# Minibinder design against a DUF7832 protein

The binder covers a surface of helices, loops and a short stretch of strand on a DUF7832 domain-containing protein from Flavobacteriaceae. The site combines a patch of aromatic and aliphatic side chains with several acidic residues. The binder is a helical miniprotein of 63 residues that meets this surface mainly through its second helix.

Target sequence: MFGKLFNKKKKELKEVDESFVFDKAKYHFDSINEAELDEEQAYVHTGLFFAWVIKNDLYSEFLLEESNDEIEKTKSEQISPSELYMNWDGVLIGELLNKIGFNFAMDYFEFDNGEYVNDYEETLSSEDDPDIFRVRNNWENYHKIAKIIDNRFEKWNKNWC

Starting binder sequence: GRKTAEELLAEFEREIAAVAASPDPDGSAARAERIRIASRFQLRLAKVPMDEEQREFFRRLAQ

The two are predicted to dock like this:
Amino acid sequence: MFGKLFNKKKKELKEVDESFVFDKAKYHFDSINEAELDEEQAYVHTGLFFAWVIKNDLYSEFLLEESNDEIEKTKSEQISPSELYMNWDGVLIGELLNKIGFNFAMDYFEFDNGEYVNDYEETLSSEDDPDIFRVRNNWENYHKIAKIIDNRFEKWNKNWC
Amino acid sequence: GRKTAEELLAEFEREIAAVAASPDPDGSAARAERIRIASRFQLRLAKVPMDEEQREFFRRLAQ
């Protein structure tokens, strides 16, 4: 007879909520335009996370079927790290993520609960340009934040598996 | 869980107040820190419903 102890040891990955919205670039356009910043800046913070998702194969079969060429170009760094995200109109929803990717994004990326925004600011902002809406969309910046995300993901896997 | 606009704005206010209480609140480091705080909370509030009074409160505190 299975008891409560077995239930405590089970993995509790949630099923993907395909309609869950993590971010939309359009949420940021008013503040970016008020600050007279490039509209690309509405995409970069989420675009760099999405590039990490792509490089780690945490995207859904739906995204693979729709964007295979751009996925390969992202992995080979032939396009900018945020370009695929921008080509999806800057909408990051659960439909784009596989089960592991969705659960990690809920715990780490989601703005209410996760540390991603703090890690992004600490890693990529500077004293000369402290606004997180001034981060350049390039592979150097991707690799800086990706190292942090890798460490977070490794710990996340251990803590709950 | 999910934080309300009221809770997030209270956190924002506390972080801004800490900068105002720092040794050189009019210096360049304090100004940079306020910008960093405001931009983080702009992201955190992006999906949270706010009424007009709450939006005005954020704007005043950010500038």

All structures and effects on binding described here are a prediction model's plausible guesses, and none has been measured. Each variant is made from the best design so far, called the parent, and compared with it.

## Helix 2 beside the target's Pro130

R36M is predicted to weaken binding. In the parent, binder Arg36 lies against the target's Glu121 and Pro130 and forms a salt bridge with the glutamate. Methionine keeps a long, flexible side chain but has no charge to offer this acidic neighbor. Losing that pairing is a likely cause, although the variant cannot be placed on the target reliably enough to tell.

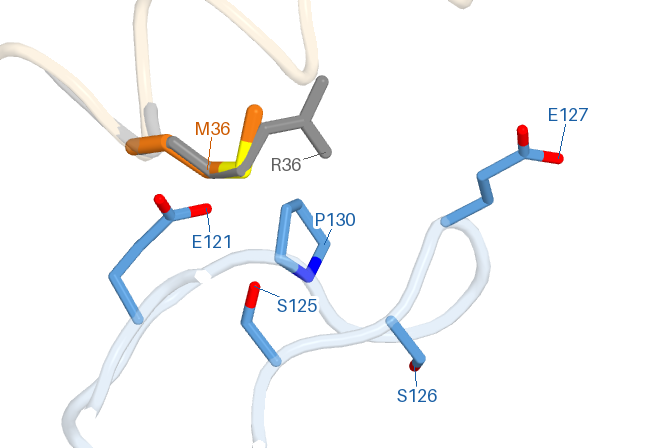
R36M laid onto the parent's pose, with the old side chain in gray, the new one in orange and target residues, including Glu121, Ser125 and Pro130, in blue. Throughout, dashed lines are the polar contacts of just the one model drawn; the discussion ignores those that don't recur across predictions.

With A32L, predicted affinity falls. Binder Ala32, a helical turn before Arg36, rests its methyl group on the target's Pro130. The leucine variant has no trustworthy modelled arrangement, but one reading is that the helix runs too close to this loop to admit a larger side chain.

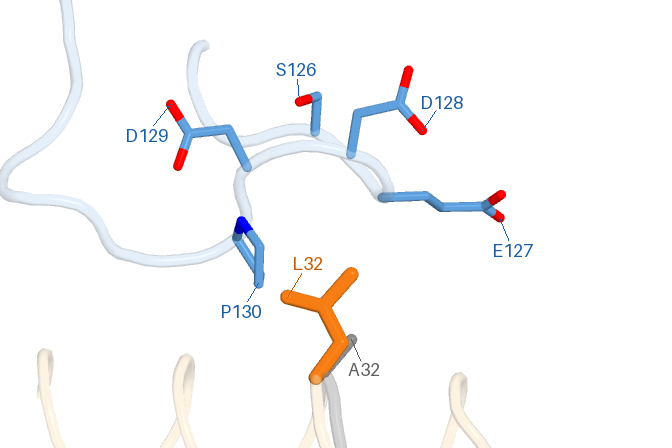
A32L laid onto the parent's pose, beside the target loop from Ser126 to Pro130.

## The rim of the interface

Computed binding goes down with R44K. Binder Arg44, on helix 2, only grazes the target's Phe111 and Asp112. Lysine preserves the charge but gives up some reach and the flat guanidinium group. Such a faint contact does little to explain the result, and the variant's own contacts are uncertain.

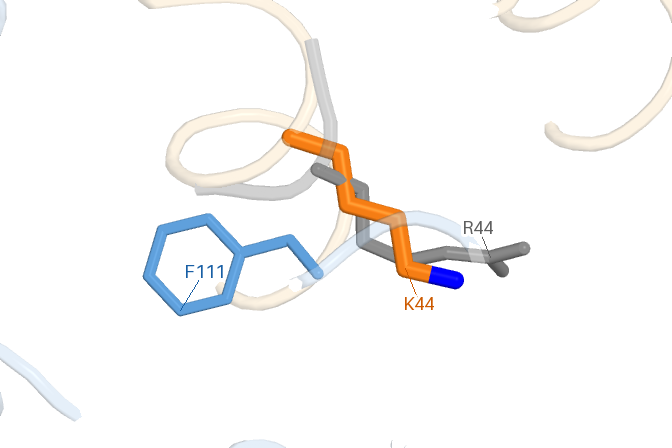
R44K next to the target's Phe111.

A46P lowers predicted affinity. Binder Ala46 sits against the ring of the target's Tyr27. Proline lacks the amide hydrogen needed for helical hydrogen bonding, so it may distort this part of helix 2, though no dependable structure shows it.

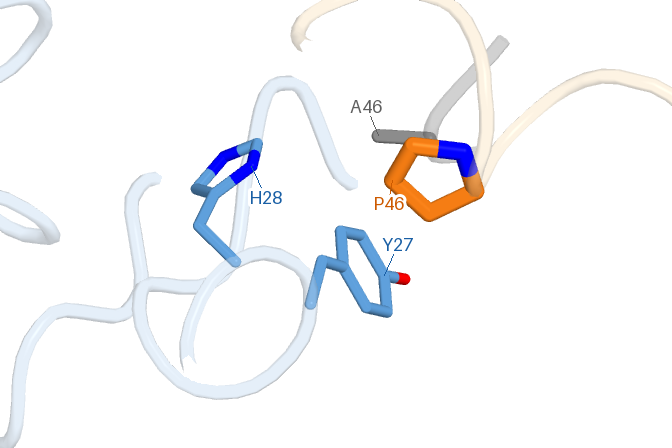
A46P with the target's Tyr27 and His28.

R2M, in the binder's N-terminal loop, is predicted to weaken binding. Arg2 makes only glancing contact with the target's Phe20 and Asp112, and where methionine would sit is unresolved. A positive charge may help near this acidic region even without close packing.

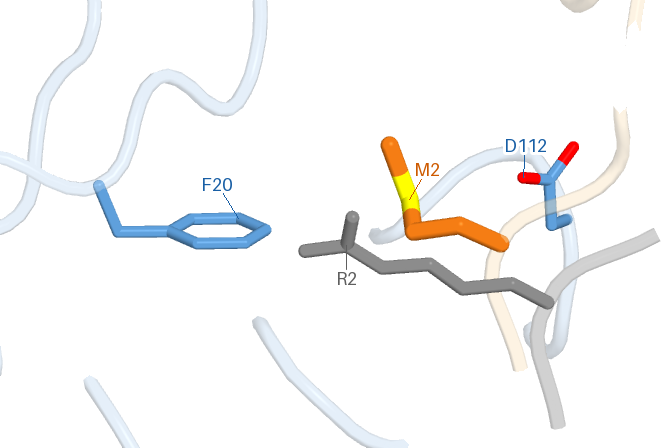
R2M near the target's Phe20 and Asp112.

## The nonpolar face of helix 2

Predicted affinity falls with I35F. Binder Ile35 leans on the target's Pro130 and Asp131. Phenylalanine is also hydrophobic, but its rigid ring is longer and may fit the loop poorly. The variant's placement is too uncertain to confirm this.

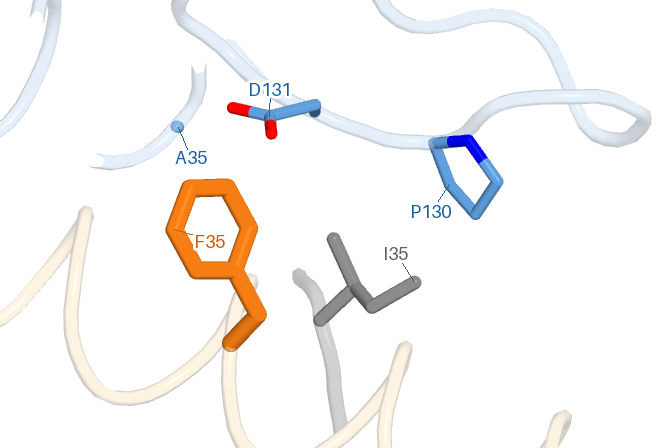
The binder edit I35F among the target's Ala35, Pro130 and Asp131.

L43F sends computed binding down. Binder Leu43 nestles among the target's His45, Val117, Ile132 and Phe133, at the heart of the nonpolar patch. No clear binding mode emerges with phenylalanine, which suggests that a site suited to leucine has trouble accommodating a ring.

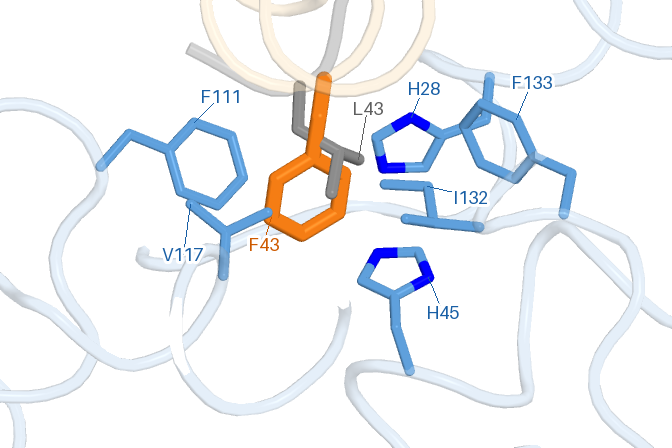
L43F surrounded by the target's His45, Phe111, Val117, Ile132 and Phe133.

L43Y is also predicted to weaken binding. Tyrosine brings a ring to the same position, plus a hydroxyl that would need a partner if buried, and the complex is again poorly defined. Since both aromatic edits fare badly, size or shape is a likelier cause than the hydroxyl alone. The starting design remains the parent.

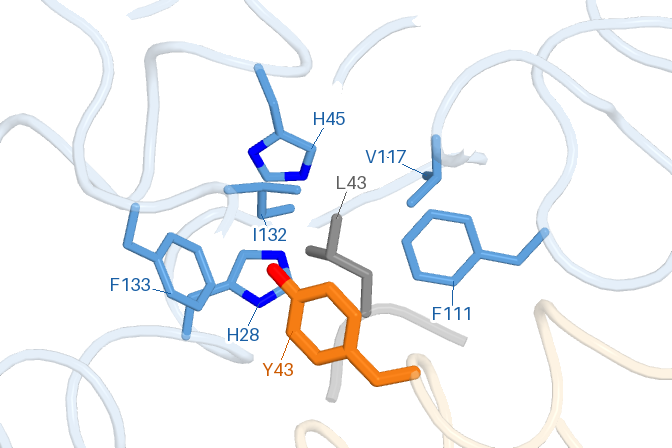
L43Y with the target's His45, Phe111, Val117, Ile132 and Phe133.

With K47V, predicted affinity rises sharply. Binder Lys47 donates a hydrogen bond to the backbone of the target's Val21, lies along Tyr27 and forms a salt bridge with Glu110. Valine gives up the polar contacts and settles against the target's Tyr27 and Phe111. Elsewhere, binder Lys3 now meets target Asp112, while target Glu127 gains a hydrogen bond from the backbone of binder Ala29 and packing from Ala32.

A compact nonpolar side chain probably suits these rings better than a charged one, which is costly to take out of water. The distant gains suggest that the whole binder seats better. K47V is carried forward.

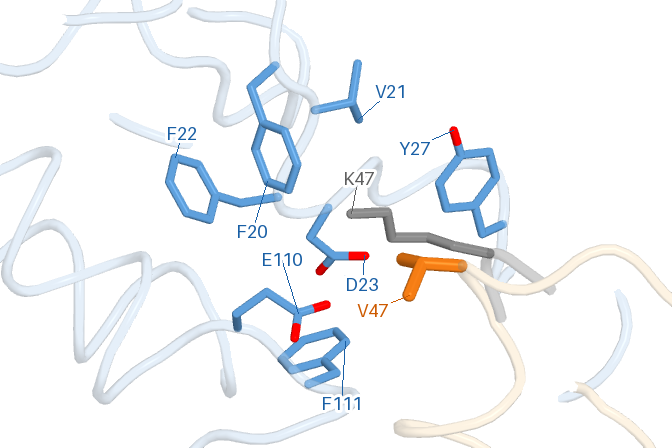
K47V beside the target's Val21, Tyr27, Glu110 and Phe111.

I35E causes a large fall in predicted affinity. It replaces the binder's nonpolar contact on target Pro130 and Asp131 with a carboxylate, and the variant finds no reliable position. Repulsion from the acidic loop may compound the loss of packing. Together with I35F, this points to a preference for a medium-sized aliphatic residue.

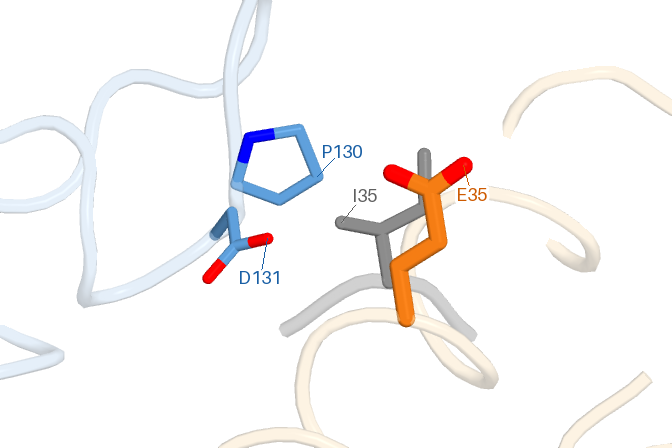
I35E next to the target's Pro130 and Asp131.

## Around the target's Glu121, Asp112 and Glu127

R36K is predicted to strengthen binding. In the parent, binder Arg36 touches the target's Glu121 and Pro130, with a salt bridge to Glu121 and a hydrogen bond to Ser125. Lysine shows neither polar bond in this model, but extends the packing to the target's Ser125 and Ser126. Its slimmer tip may follow the loop more closely while retaining the positive charge that methionine lacks. The parent becomes R36K/K47V.

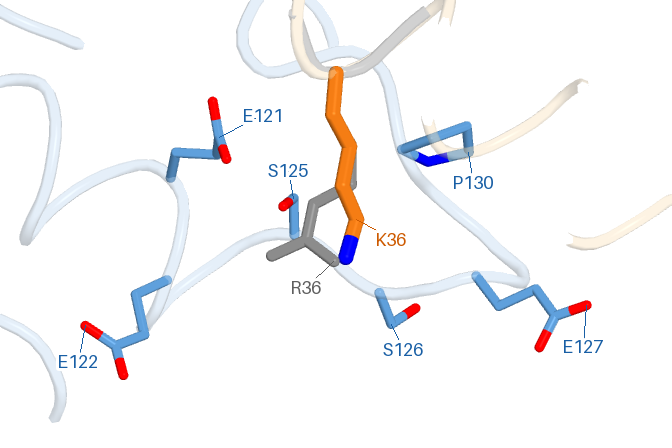
R36K with the target's Glu121, Ser125, Ser126 and Pro130.

Computed binding goes up with L8F, on helix 1. Binder Leu8 only brushes the target's Asp112, and phenylalanine has no consistent target contact, so direct packing does not explain the gain. The changes lie elsewhere: binder Lys3 gains a hydrogen bond to the backbone of target Asp112, binder Arg40 gains one to target Asn118, and binder Arg44 comes to rest on target Phe111. Meanwhile, binder Ser39 and Val47 lose their packing against target Phe133 and Tyr27, respectively.

The larger residue may alter how the binder's helices fit together and so adjust the face they present. L8F/R36K/K47V is now the parent.

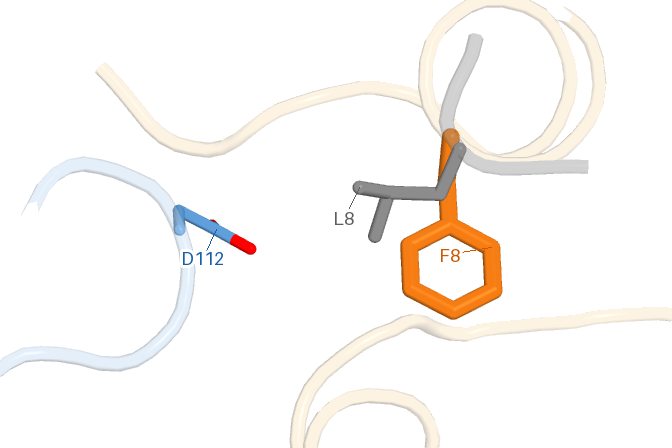
L8F shown with the target's Asp112.

A29T leaves predicted affinity about the same. Binder Ala29, early in helix 2, bonds to the target's Glu127 through its backbone. Threonine keeps that hydrogen bond and adds another from its hydroxyl. The new bond may do little more than replace bonds to water, and the edit is not kept.

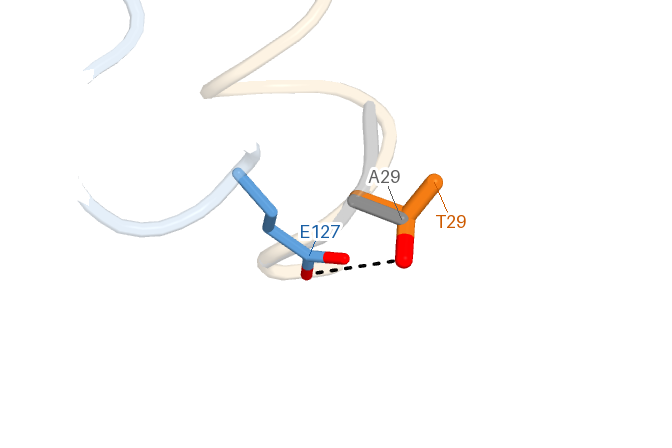
A29T beside the target's Glu127.

K36R, which restores the binder's original arginine, lowers computed binding. In the current parent, Lys36 has a salt bridge to the target's Glu121 as well as its packing along Ser125, Ser126 and Pro130. Arginine keeps the bridge and the proline contact but trades the serine packing for a hydrogen bond to Ser125. Binder Arg40 also loses its bond to target Asn118. Lysine is thus favored both with and without L8F, probably because of its fit, and it stays.

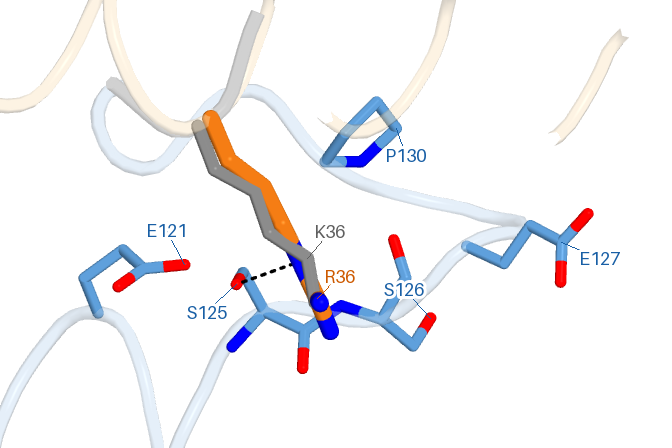
K36R among the target's Glu121, Ser125, Ser126 and Pro130.

With K3R, computed binding is essentially unchanged. Binder Lys3, in the N-terminal loop, lies against the target's Asp112 and holds it through hydrogen bonds involving the backbone of each residue. Arginine preserves these and adds a salt bridge to Asp112, while binder Arg44 loses its packing on target Phe111. The changes may cancel, or the backbone may matter more here than the choice of basic side chain. The parent keeps Lys3.

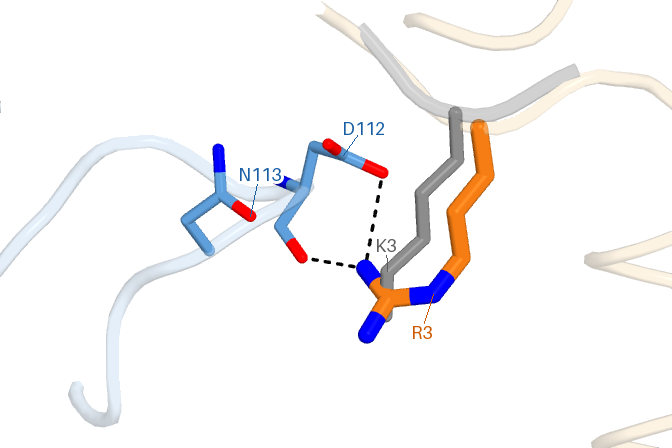
K3R with the target's Asp112 and Asn113.

R40L is predicted to weaken binding greatly. Binder Arg40, in the middle of helix 2, stretches across the target's Val117 and Glu121, with a hydrogen bond to Asn118 and a salt bridge to Glu121. Leucine retains only the Val117 contact. Binder Lys3 also loses its bond to the backbone of target Asp112, and binder Arg44 loses both its hydrogen bond and its packing at target Phe111.

New packing appears, from binder Phe8 onto target Asp112 and from binder Ser39 onto target Ile132 and Phe133, but it does not compensate. Arg40 seems to anchor a wider polar network, and it is retained.

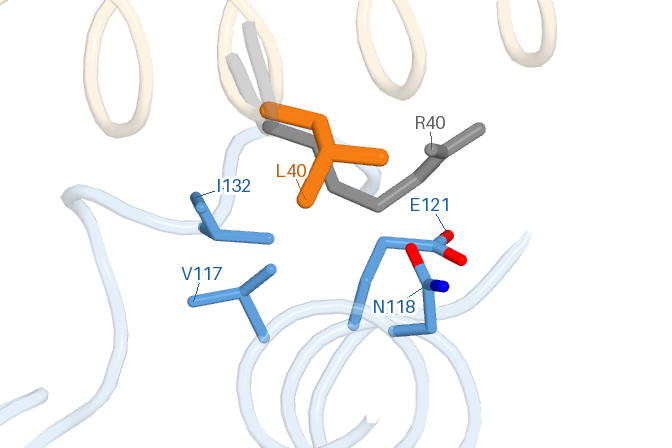
R40L near the target's Val117, Asn118, Glu121 and Ile132.

## The whole interface

The best design is L8F/R36K/K47V. Its predicted affinity is far above that of the starting binder, and its interface is modelled with confidence.

Final binder sequence: GRKTAEEFLAEFEREIAAVAASPDPDGSAARAERIKIASRFQLRLAVVPMDEEQREFFRRLAQ

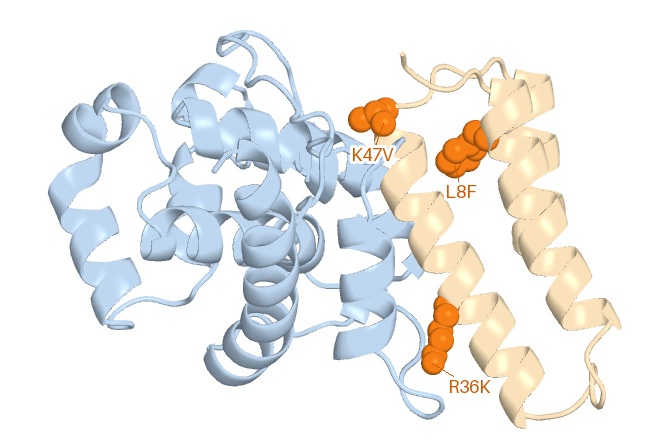
The final complex, with the target in pale blue, the binder in pale orange and the side chains of L8F/R36K/K47V as orange spheres.

## What the target wants from a binder

The predictions favor a helix that presents modestly sized aliphatic side chains to the target's nonpolar surfaces. Binder Leu43 occupies the patch around target Val117, Ile132 and Phe133, while binder Val47 meets target Phe111 and binder Ala46 meets target Tyr27. Toward the other end of the helix, Ala32 and Ile35 cover the target's Pro130. Phenylalanine at binder position 8 appears to support this face indirectly.

Opposite the acidic residues, the predictions favor positive charges of a particular shape: lysine at binder position 36 for target Glu121 and the adjoining loop, arginine at 40 for target Asn118 and Glu121, and arginine at 2, which in the final model forms salt bridges with target Glu110 and Asp112. Arginine is also preferred to lysine at 44, where it ends up bonded to the backbone of target Phe111.

The models disfavor added bulk at binder positions 32, 35 and 43, proline at 46, an acidic residue at 35, and nonpolar replacements for the charges at 2, 36 and especially 40. Extra polar bonds from positions 3 and 29 bring no clear predicted gain.